# Computed mutations of a nanobody on a LuxR-family response regulator

The target is a LuxR-family two-component transcriptional regulator from *Gracilibacillus halophilus*, possibly shown here as a single domain. Regulators of this family typically switch genes on or off in response to a signal from a partner kinase. Every structure and outcome below is computed; none is measured.

Target sequence: MKTTVVIADDQQMICDGLEVILMMEGDFEVLGSFQNGQDVIDFVQTQQPDVILMDIRMPGIGGIAATHQIKQMHPSIKIIMLTTFSQDEYMLEALKSGANGYILKDAGKGQLISSIRHSLSGQVFIPEKLQPALIEQLNHTDIKLYPYKTPLTSVGFI

The binder is a nanobody, whose three loops (CDR1 to CDR3) sit on a framework.

Starting design: EVQLVESGGGLVQAGESLRLSCAASGSISSGAIFGWYRQPPGKQREGVAAIYDNGSTEYAESVKGRFAISKANAKNTVYLQMNSLRPEDTAVYYCKVFTPGGTYWGQGTQVTVSS

Predicted complex (target, then binder):
Amino acid sequence: MKTTVVIADDQQMICDGLEVILMMEGDFEVLGSFQNGQDVIDFVQTQQPDVILMDIRMPGIGGIAATHQIKQMHPSIKIIMLTTFSQDEYMLEALKSGANGYILKDAGKGQLISSIRHSLSGQVFIPEKLQPALIEQLNHTDIKLYPYKTPLTSVGFI
Amino acid sequence: EVQLVESGGGLVQAGESLRLSCAASGSISSGAIFGWYRQPPGKQREGVAAIYDNGSTEYAESVKGRFAISKANAKNTVYLQMNSLRPEDTAVYYCKVFTPGGTYWGQGTQVTVSS
């Protein structure tokens, strides 16, 4: 069975590039792509993907708010945030909303696929470049996450 | 608005080759991505090959080394050279283009590979 994926990013070119990458892997099916959070919320009411790739900033309902709403309705859906390095300040808020991982938009095909597979196994995936910012944010909260380094350029947290 | 017309499908024996063409009409802006997709009988549509505006390519693992995507920018035409065909390659093959203005599908062309 193929892993079902929904893509949400207000930049159509990002959605198109991600769809090409996923559809060539053979074990993924892209159910749809959407350019705002409300359309993703509406879609999920009728059809639940295994994974959502969710842009943090979109017009209207943003990715963090959409993640929160979707996780309340369907906690089994895995949601991986799409972000740039400059958006790392939202990382803790996204995790509190239920996000299962992060991927940088400039990450390679391997990191994208690895992030999806780690999130499906129940692991929280945070890119190595973003770990220092997450640790700093955790030092100012009560939430406890214990980062776990891998030998690759990507990291799974347990 | 873009229209895509596939051609070159047909019935061939295993081990033979076919070349599919996808002619695009209308205005295609820079940054477009062309892809070939296929729908095997009774199965979901799957990706086969893609070519980006800068000429780089992606292939499904099942066709890598046997299929080659290329484009002739002056003709707005994308090709899929399919070598060493197998019965498993039997499908309706679709051309797709991703543009800033939207995505567009062709009508499909049947490829049937007999053993």

The starting design is modelled against a helical surface of the target that mixes greasy residues (M13, V20, I21, M23, M24) with acidic ones (D16, E19), with K109 nearby on another helix. In CDR3, the binder's F98 rests against D16, E19 and V20, and its K96 forms a salt bridge with E19. In CDR2, E58 forms a salt bridge with K109. From the framework, Y37 lies against M23, Q44 hydrogen-bonds to E29, and G47 pairs with M23 backbone to backbone. Each step below is compared with the working design, the best so far.

## A50I/Y59F

Both mutations are in CDR2. A50 lightly contacts V20 and M24 of the target, and Y59 lightly contacts M24. The pair is computed to be strongly unfavorable, so the working design is unchanged. The model settles on no dependable placement, so new contacts cannot be read. Isoleucine's extra bulk at position 50 may crowd this spot, though the pair does not separate the two effects.

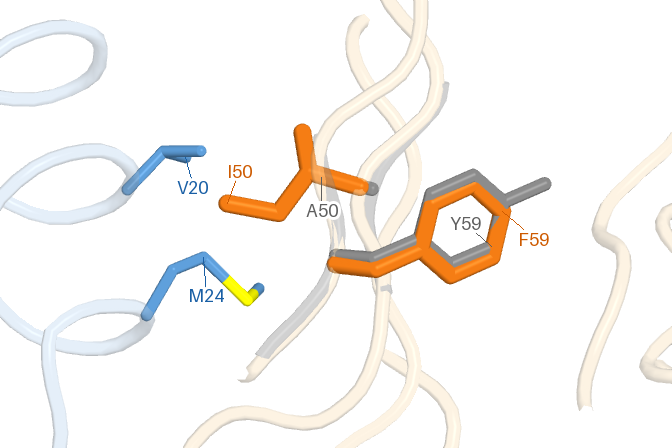
A50I/Y59F laid onto the earlier design's pose, with the old side chains gray, the new ones orange and the target's V20 and M24 blue. The close-ups each come from a single predicted structure, whose polar contacts are dashed; the text follows the consensus of the predictions, so the two can differ.

## Y52Q/E58D

This step stays in CDR2. Y52 grazes the target's V20, while E58 holds the salt bridge with K109. In silico, the double mutant underperforms the working design by a wide margin and is set aside. Its interface is too uncertain to describe. Aspartate keeps the negative charge but is shorter than glutamate, so it may reach K109 less easily.

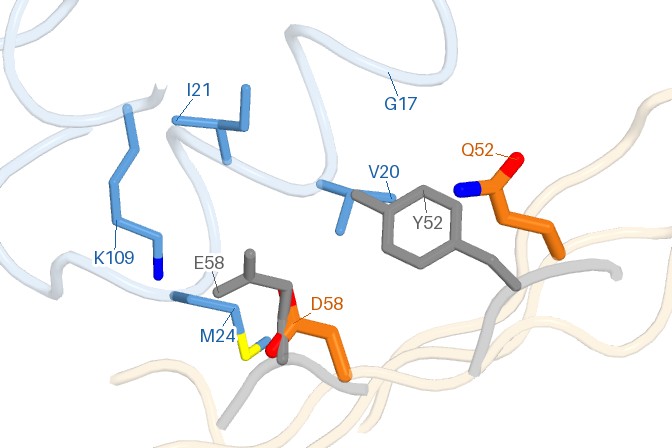
Y52Q/E58D beside the target's G17, V20, I21, M24 and K109.

## I33L/T103I

I33, in CDR1, brushes D16 and V20; T103, in CDR3, brushes D16. Together the mutations are computed to be highly unfavorable, and neither is carried forward. No reliable contacts emerge for the new side chains. I33L keeps a greasy residue of similar size, whereas T103I puts a greasy side chain beside the charged D16, a plausible but unproven source of the loss.

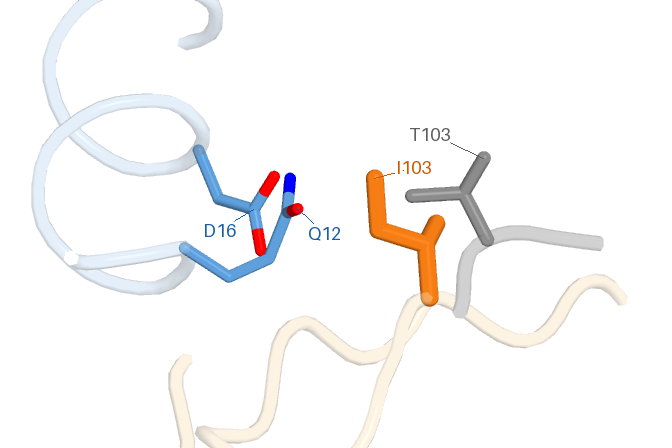
T103I beside the target's Q12 and D16.

## F98W/T99Q

Both positions are in CDR3. F98 rests against D16, E19 and V20, and its neighbor T99 lightly contacts Q12 and D16. The variant underperforms in silico, clearly though not drastically, and the working design stands. The modelled pose is unsure. Tryptophan is larger than phenylalanine and may not fit the same space, but the change at 99 could also contribute.

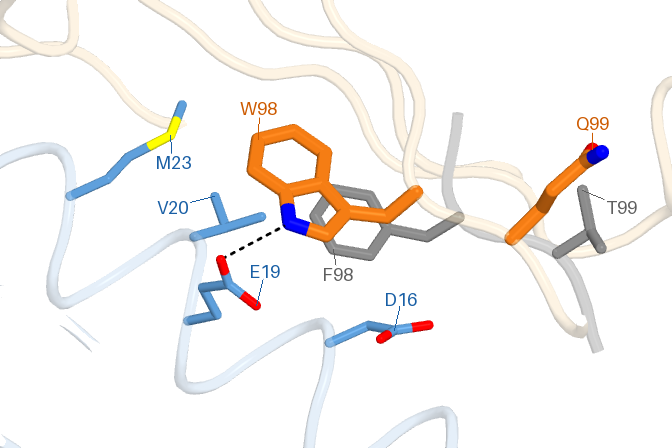
F98W/T99Q beside the target's D16, E19, V20 and M23.

## Y52V/F98Y

Here Y52, which grazes V20, becomes valine, and F98, in contact with D16, E19 and V20, gains a hydroxyl group as tyrosine. The combination is computed to be far less favorable than the working design, which is kept. Neither new residue has a trustworthy position. The loss of the aromatic ring at 52 is one possible reason; the step cannot show how F98Y behaves alone.

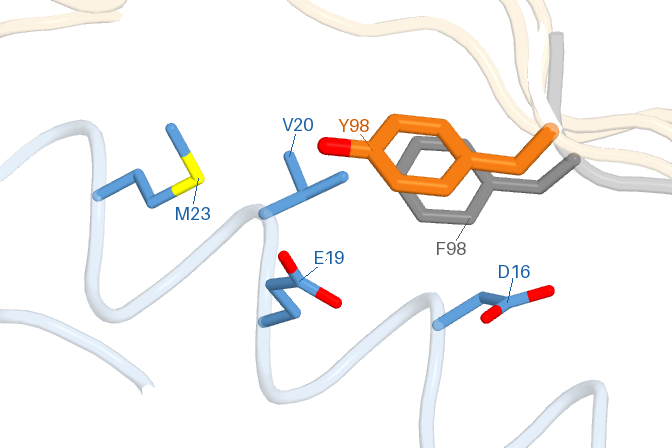
F98Y beside the target's D16, E19, V20 and M23.

## I33V/A50V/E58G/Y59F

Four mutations arrive together. I33 lightly touches D16 and V20, A50 touches V20 and M24, E58 bridges to K109, and Y59 touches M24. The quadruple mutant falls far behind in silico and contributes nothing to the working design. Its contacts remain unresolved. Glycine has no side chain with which to engage K109, which may contribute, but four changes at once prevent any firm assignment.

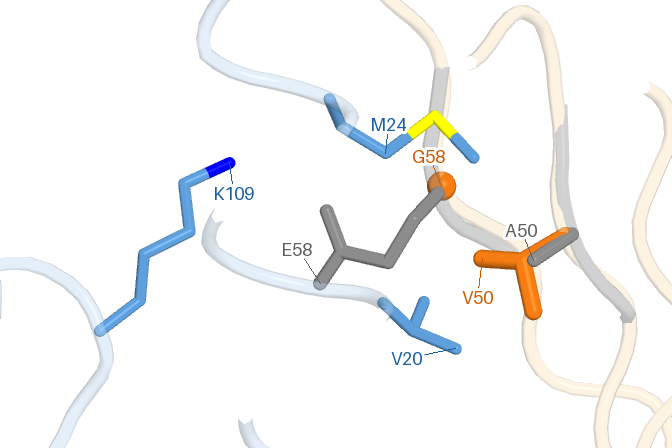
A50V/E58G laid onto the earlier design's pose, with the target's V20, M24 and K109.

## Y59T/T99Q

Y59 has its slight contact with M24, and T99 has its own with Q12 and D16. This pair is computed to be markedly unfavorable, leaving the working design as it is. The prediction offers no firm view of the altered interface. Threonine is smaller than tyrosine and lacks its ring, so it may cover M24 less well, but T99Q cannot be excluded as a cause.

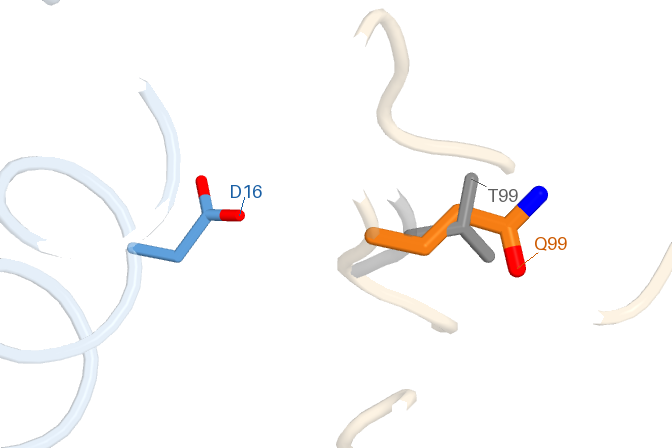
T99Q laid onto the earlier design's pose, with the target's D16.

## I33L/K96R

I33 grazes D16 and V20, and K96 forms the salt bridge with E19. This double mutant performs on a par with the working design in silico and does not replace it.

The binder shifts in the model. L33 now rests against D16, E19 and V20, while the R96 side chain hydrogen-bonds to the backbone of V30. R45 adds a backbone hydrogen bond to K2, A50 meets M23, and Y52 meets D16. In exchange, E58 loses its salt bridge with K109, and F98 loses its contacts with D16 and V20. Gains and losses may roughly cancel.

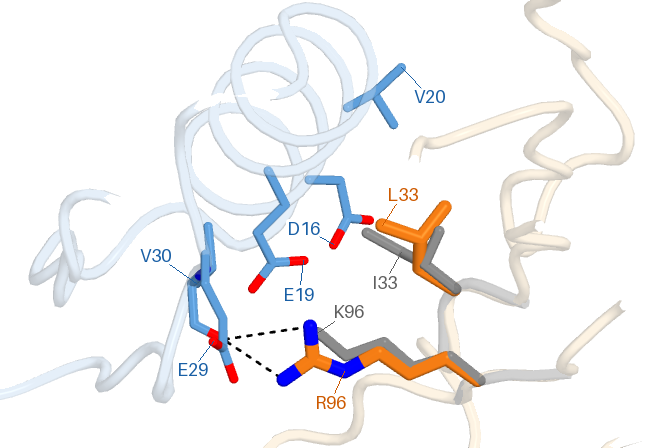
I33L/K96R with the old binder laid onto the new pose, beside the target's D16, E19, V20, E29 and V30.

## Y52R/E58Y/Y59K/F98L

Three CDR2 residues change, along with one in CDR3. Y52 grazes V20, E58 bridges to K109, Y59 touches M24, and F98 lies against D16, E19 and V20. The set is computed to be severely unfavorable, and the working design remains. No contacts can be assigned with confidence. R52 and K59 bring positive charge close to greasy V20 and M24, a likely mismatch, although any of the four may matter.

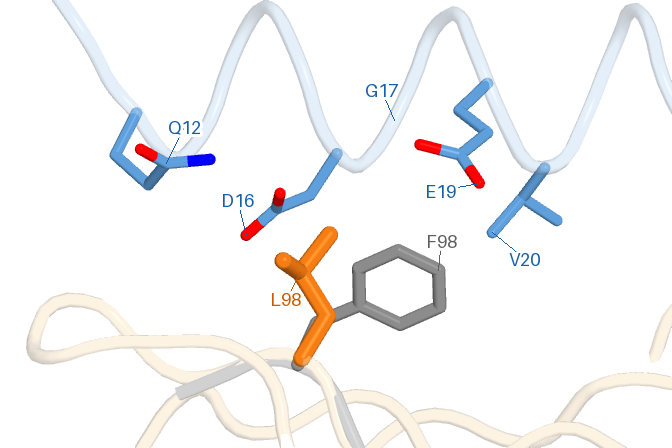
F98L laid onto the earlier design's pose, with the target's Q12, D16, G17, E19 and V20.

## Y52L/T99Q

Y52 makes its light contact with V20, and T99 makes its own with Q12 and D16. The pair trails the working design by a long way in silico and is not adopted. Again the model gives no clear placement. Leucine is greasy but not aromatic, so greasiness alone may not be enough at 52, with the caveat that T99Q is present too.

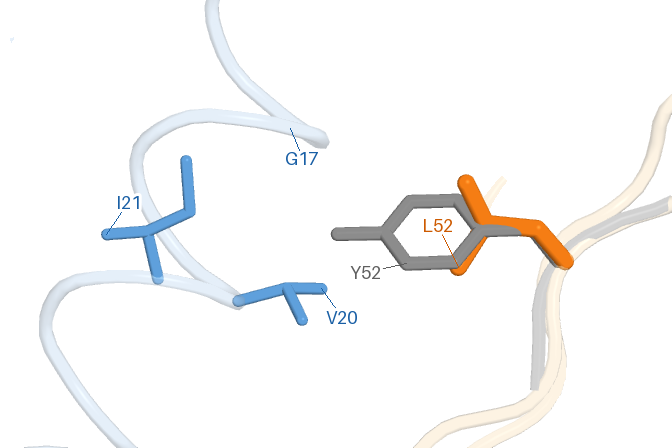
Y52L laid onto the earlier design's pose, with the target's G17, V20 and I21.

## S56D/F98Y

S56, in CDR2, has no steady contact with the target. F98 rests against D16, E19 and V20. This pair outperforms the working design in silico by a large margin, and both mutations are carried forward.

Y98 keeps all three of the old contacts and adds a hydrogen bond to E19, which the hydroxyl group absent from phenylalanine probably makes possible. D56 still touches nothing steadily, so the contacts do not reveal its share. F98Y also appears in the losing Y52V/F98Y pair, so its effect depends on its company or is not the whole story.

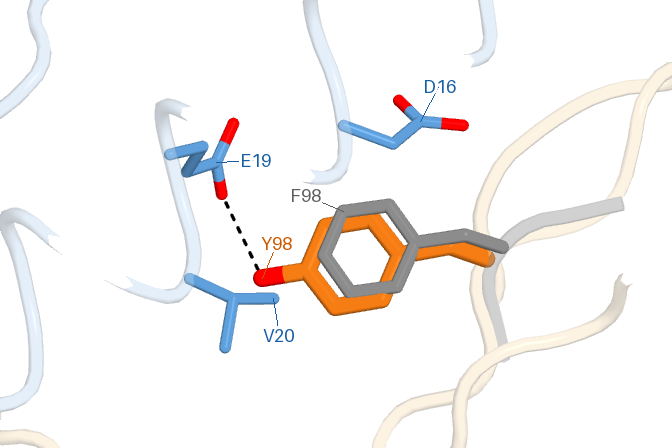
F98Y beside the target's D16, E19 and V20.

## Y52D/E58M/Y59H/Y98L

In the new working design, Y52 grazes G17, V20 and I21, E58 bridges to K109, Y59 touches M24, and Y98 has its packing and its hydrogen bond to E19. All four change. The result is computed to be deeply unfavorable, and the working design holds. The new interface cannot be read reliably. Leucine at 98 cannot form the side-chain hydrogen bond to E19, a probable handicap among several possible ones.

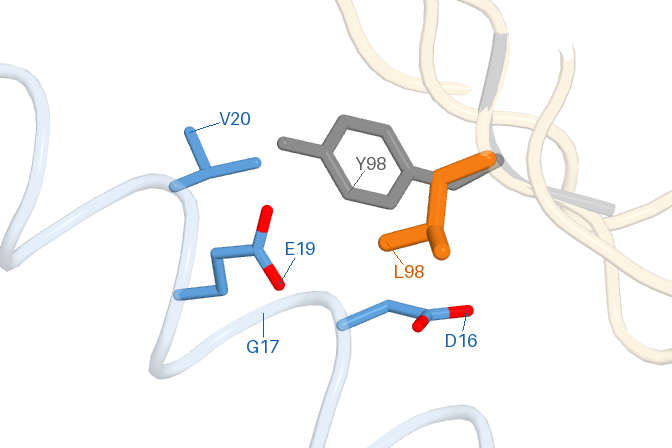
Y98L laid onto the earlier design's pose, with the target's D16, G17, E19 and V20.

## Y52W/T99Q

Y52 lightly contacts G17, V20 and I21; T99 lightly contacts D16. The variant is computed to be neither better nor worse to any meaningful degree, so the working design does not change. W52 now lies against V20 and F157, and Q99 brushes M13 and D16. Tryptophan's larger aromatic surface plausibly explains the fuller contact, but the extra contact brings no predicted advantage.

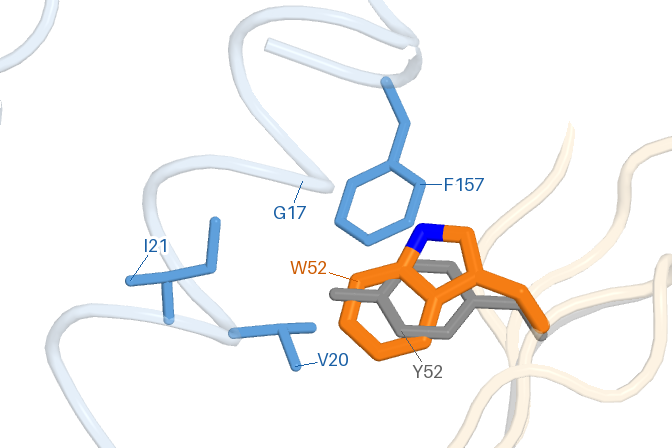
Y52W beside the target's G17, V20, I21 and F157.

## Y52W/E58L/T99Q/T103K

The previous pair returns with two additions: E58L, replacing the partner of K109, and T103K, replacing a residue that brushes D16. The four mutations together outperform the working design in silico by a clear margin, and all are carried forward.

W52 rests against V20, and Q99 brushes M13 and D16. L58 gives up the salt bridge but lies against I21, M24 and K109, while K103 forms salt bridges with D16 and E19. Elsewhere, I33 and P100 reach M13, and Y37 reaches M24. Since Y52W/T99Q alone is level, the gain seems to need E58L, T103K or both. Opposite charges suit K103 to its acidic partners.

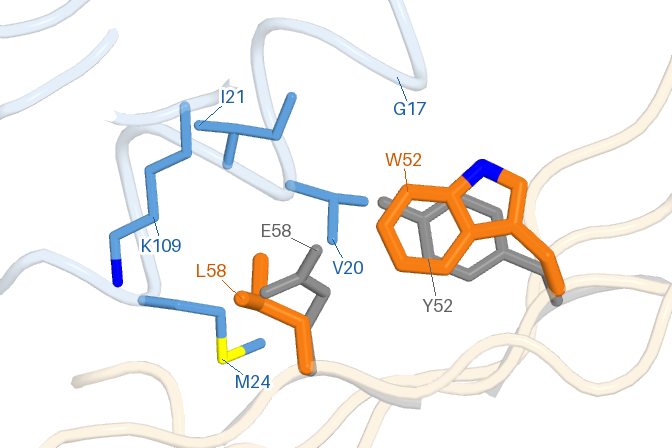
Y52W/E58L beside the target's G17, V20, I21, M24 and K109.

## I33F/W52Y/Y59L/Y98H

I33 now rests against M13 and D16, W52 against V20, and Y98 against D16, E19 and V20 with its hydrogen bond to E19; Y59 has no steady contact. The quadruple mutant is computed to be far inferior, and the working design stays.

F33 spreads over M13, D16, G17 and V20, Y52 returns to light contacts, and L59 grazes M24 and K109. H98 hydrogen-bonds to D16 instead of E19 and still meets D16 and V20. K103 also packs against D16, but K96 loses its salt bridge with E19, and Y37 loses M24. The weakened hold on E19 may contribute, though the contacts do not fully explain so large a drop.

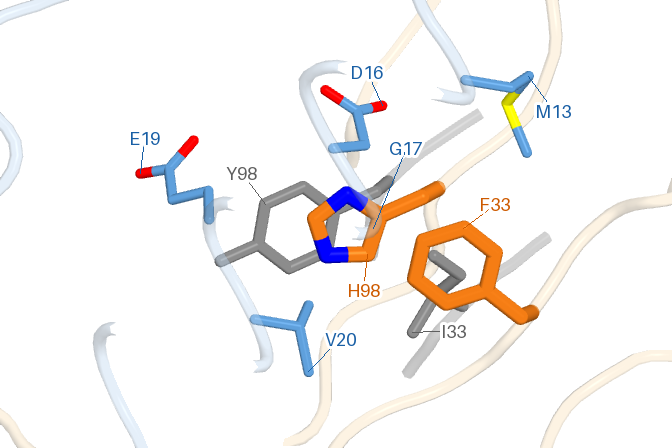
I33F/Y98H beside the target's M13, D16, G17, E19 and V20.

## W52L/Y98R

W52 lies against V20, and Y98 combines its packing with the hydrogen bond to E19. Replacing both underperforms heavily in silico, and neither change is kept. No dependable contacts can be described. Arginine could in principle attract D16 and E19, but it lacks tyrosine's aromatic ring, which may matter more here. W52L removes a second ring, so the blame cannot be divided.

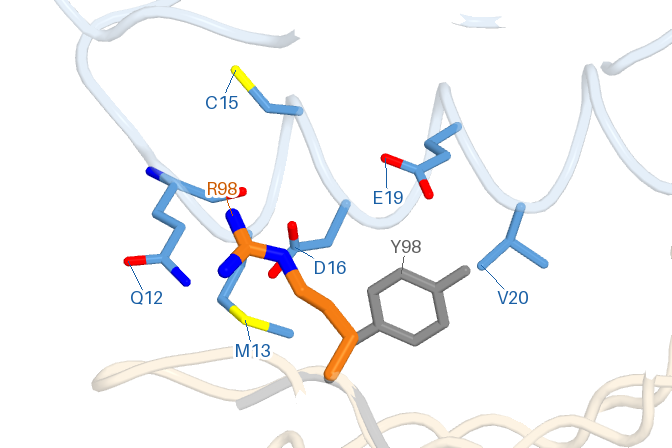
Y98R laid onto the earlier design's pose, with the target's Q12, M13, C15, D16, E19 and V20.

## W52L/Y98F/Q99T/G102S

W52 and Y98 have the same contacts as before, Q99 brushes M13 and D16, and G102 has no steady contact. The four changes are computed to be strongly unfavorable, and the working design survives intact. The model leaves the new contacts undefined. F98 keeps the ring but cannot make the side-chain hydrogen bond to E19, a possible cost that W52L and the other changes obscure.

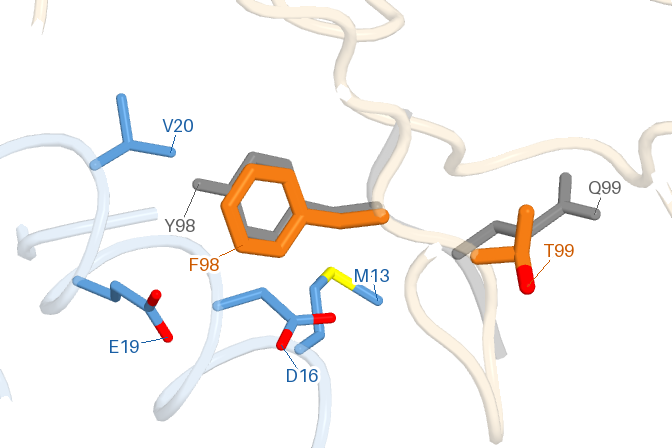
Y98F/Q99T beside the target's M13, D16, E19 and V20.

## The final design

The best design overall is the one that enters with Y52W/E58L/T99Q/T103K, built on S56D/F98Y. It is computed to be far more favorable than the starting design, and its interface is predicted with moderate confidence.

Final design: EVQLVESGGGLVQAGESLRLSCAASGSISSGAIFGWYRQPPGKQREGVAAIWDNGDTLYAESVKGRFAISKANAKNTVYLQMNSLRPEDTAVYYCKVYQPGGKYWGQGTQVTVSS

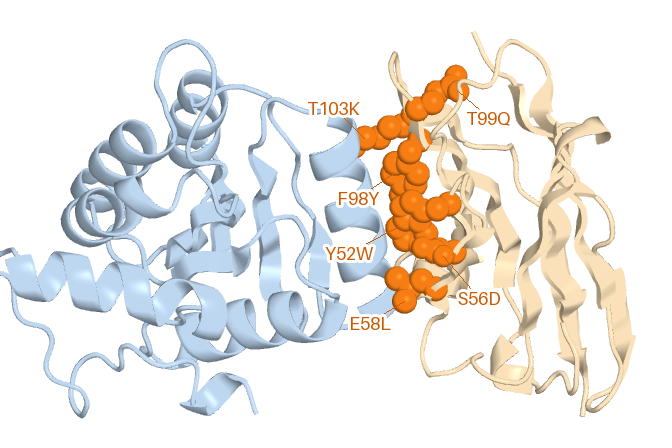
The whole final complex, with the target pale blue, the binder pale orange and the side chains that differ from the start shown as orange spheres.

## What this target wants from a binder

The predictions favor a binder that answers both characters of this surface, greasy and acidic. Position 98 is central: tyrosine packs against D16, E19 and V20 and hydrogen-bonds to E19. Tryptophan, leucine, histidine, arginine and a return to phenylalanine all lose there, though always alongside other mutations.

Around it, positive charge suits the acidic pair. K96 bridges to E19, and K103 to D16 and E19. Arginine at 96 is level in its one test, in a shifted pose, while isoleucine at 103 appears only in a losing pair.

Position 52 favors a large aromatic residue. Tyrosine serves in the earlier designs and tryptophan in the final one, whereas glutamine, valine, arginine, leucine and aspartate appear only in losing combinations. At 58, two solutions work: glutamate bridging to K109, or leucine against I21, M24 and K109. Aspartate, glycine, tyrosine and methionine fare badly in company.

I33, Y37 and P100 complete the greasy contacts with the target's methionines. The predictions advise against enlarging A50 or replacing Y59, although neither is ever changed alone, and the slight contacts of Y59 do not explain why. Position 99 appears more forgiving, since glutamine is tolerated beside W52. The role of D56 remains open.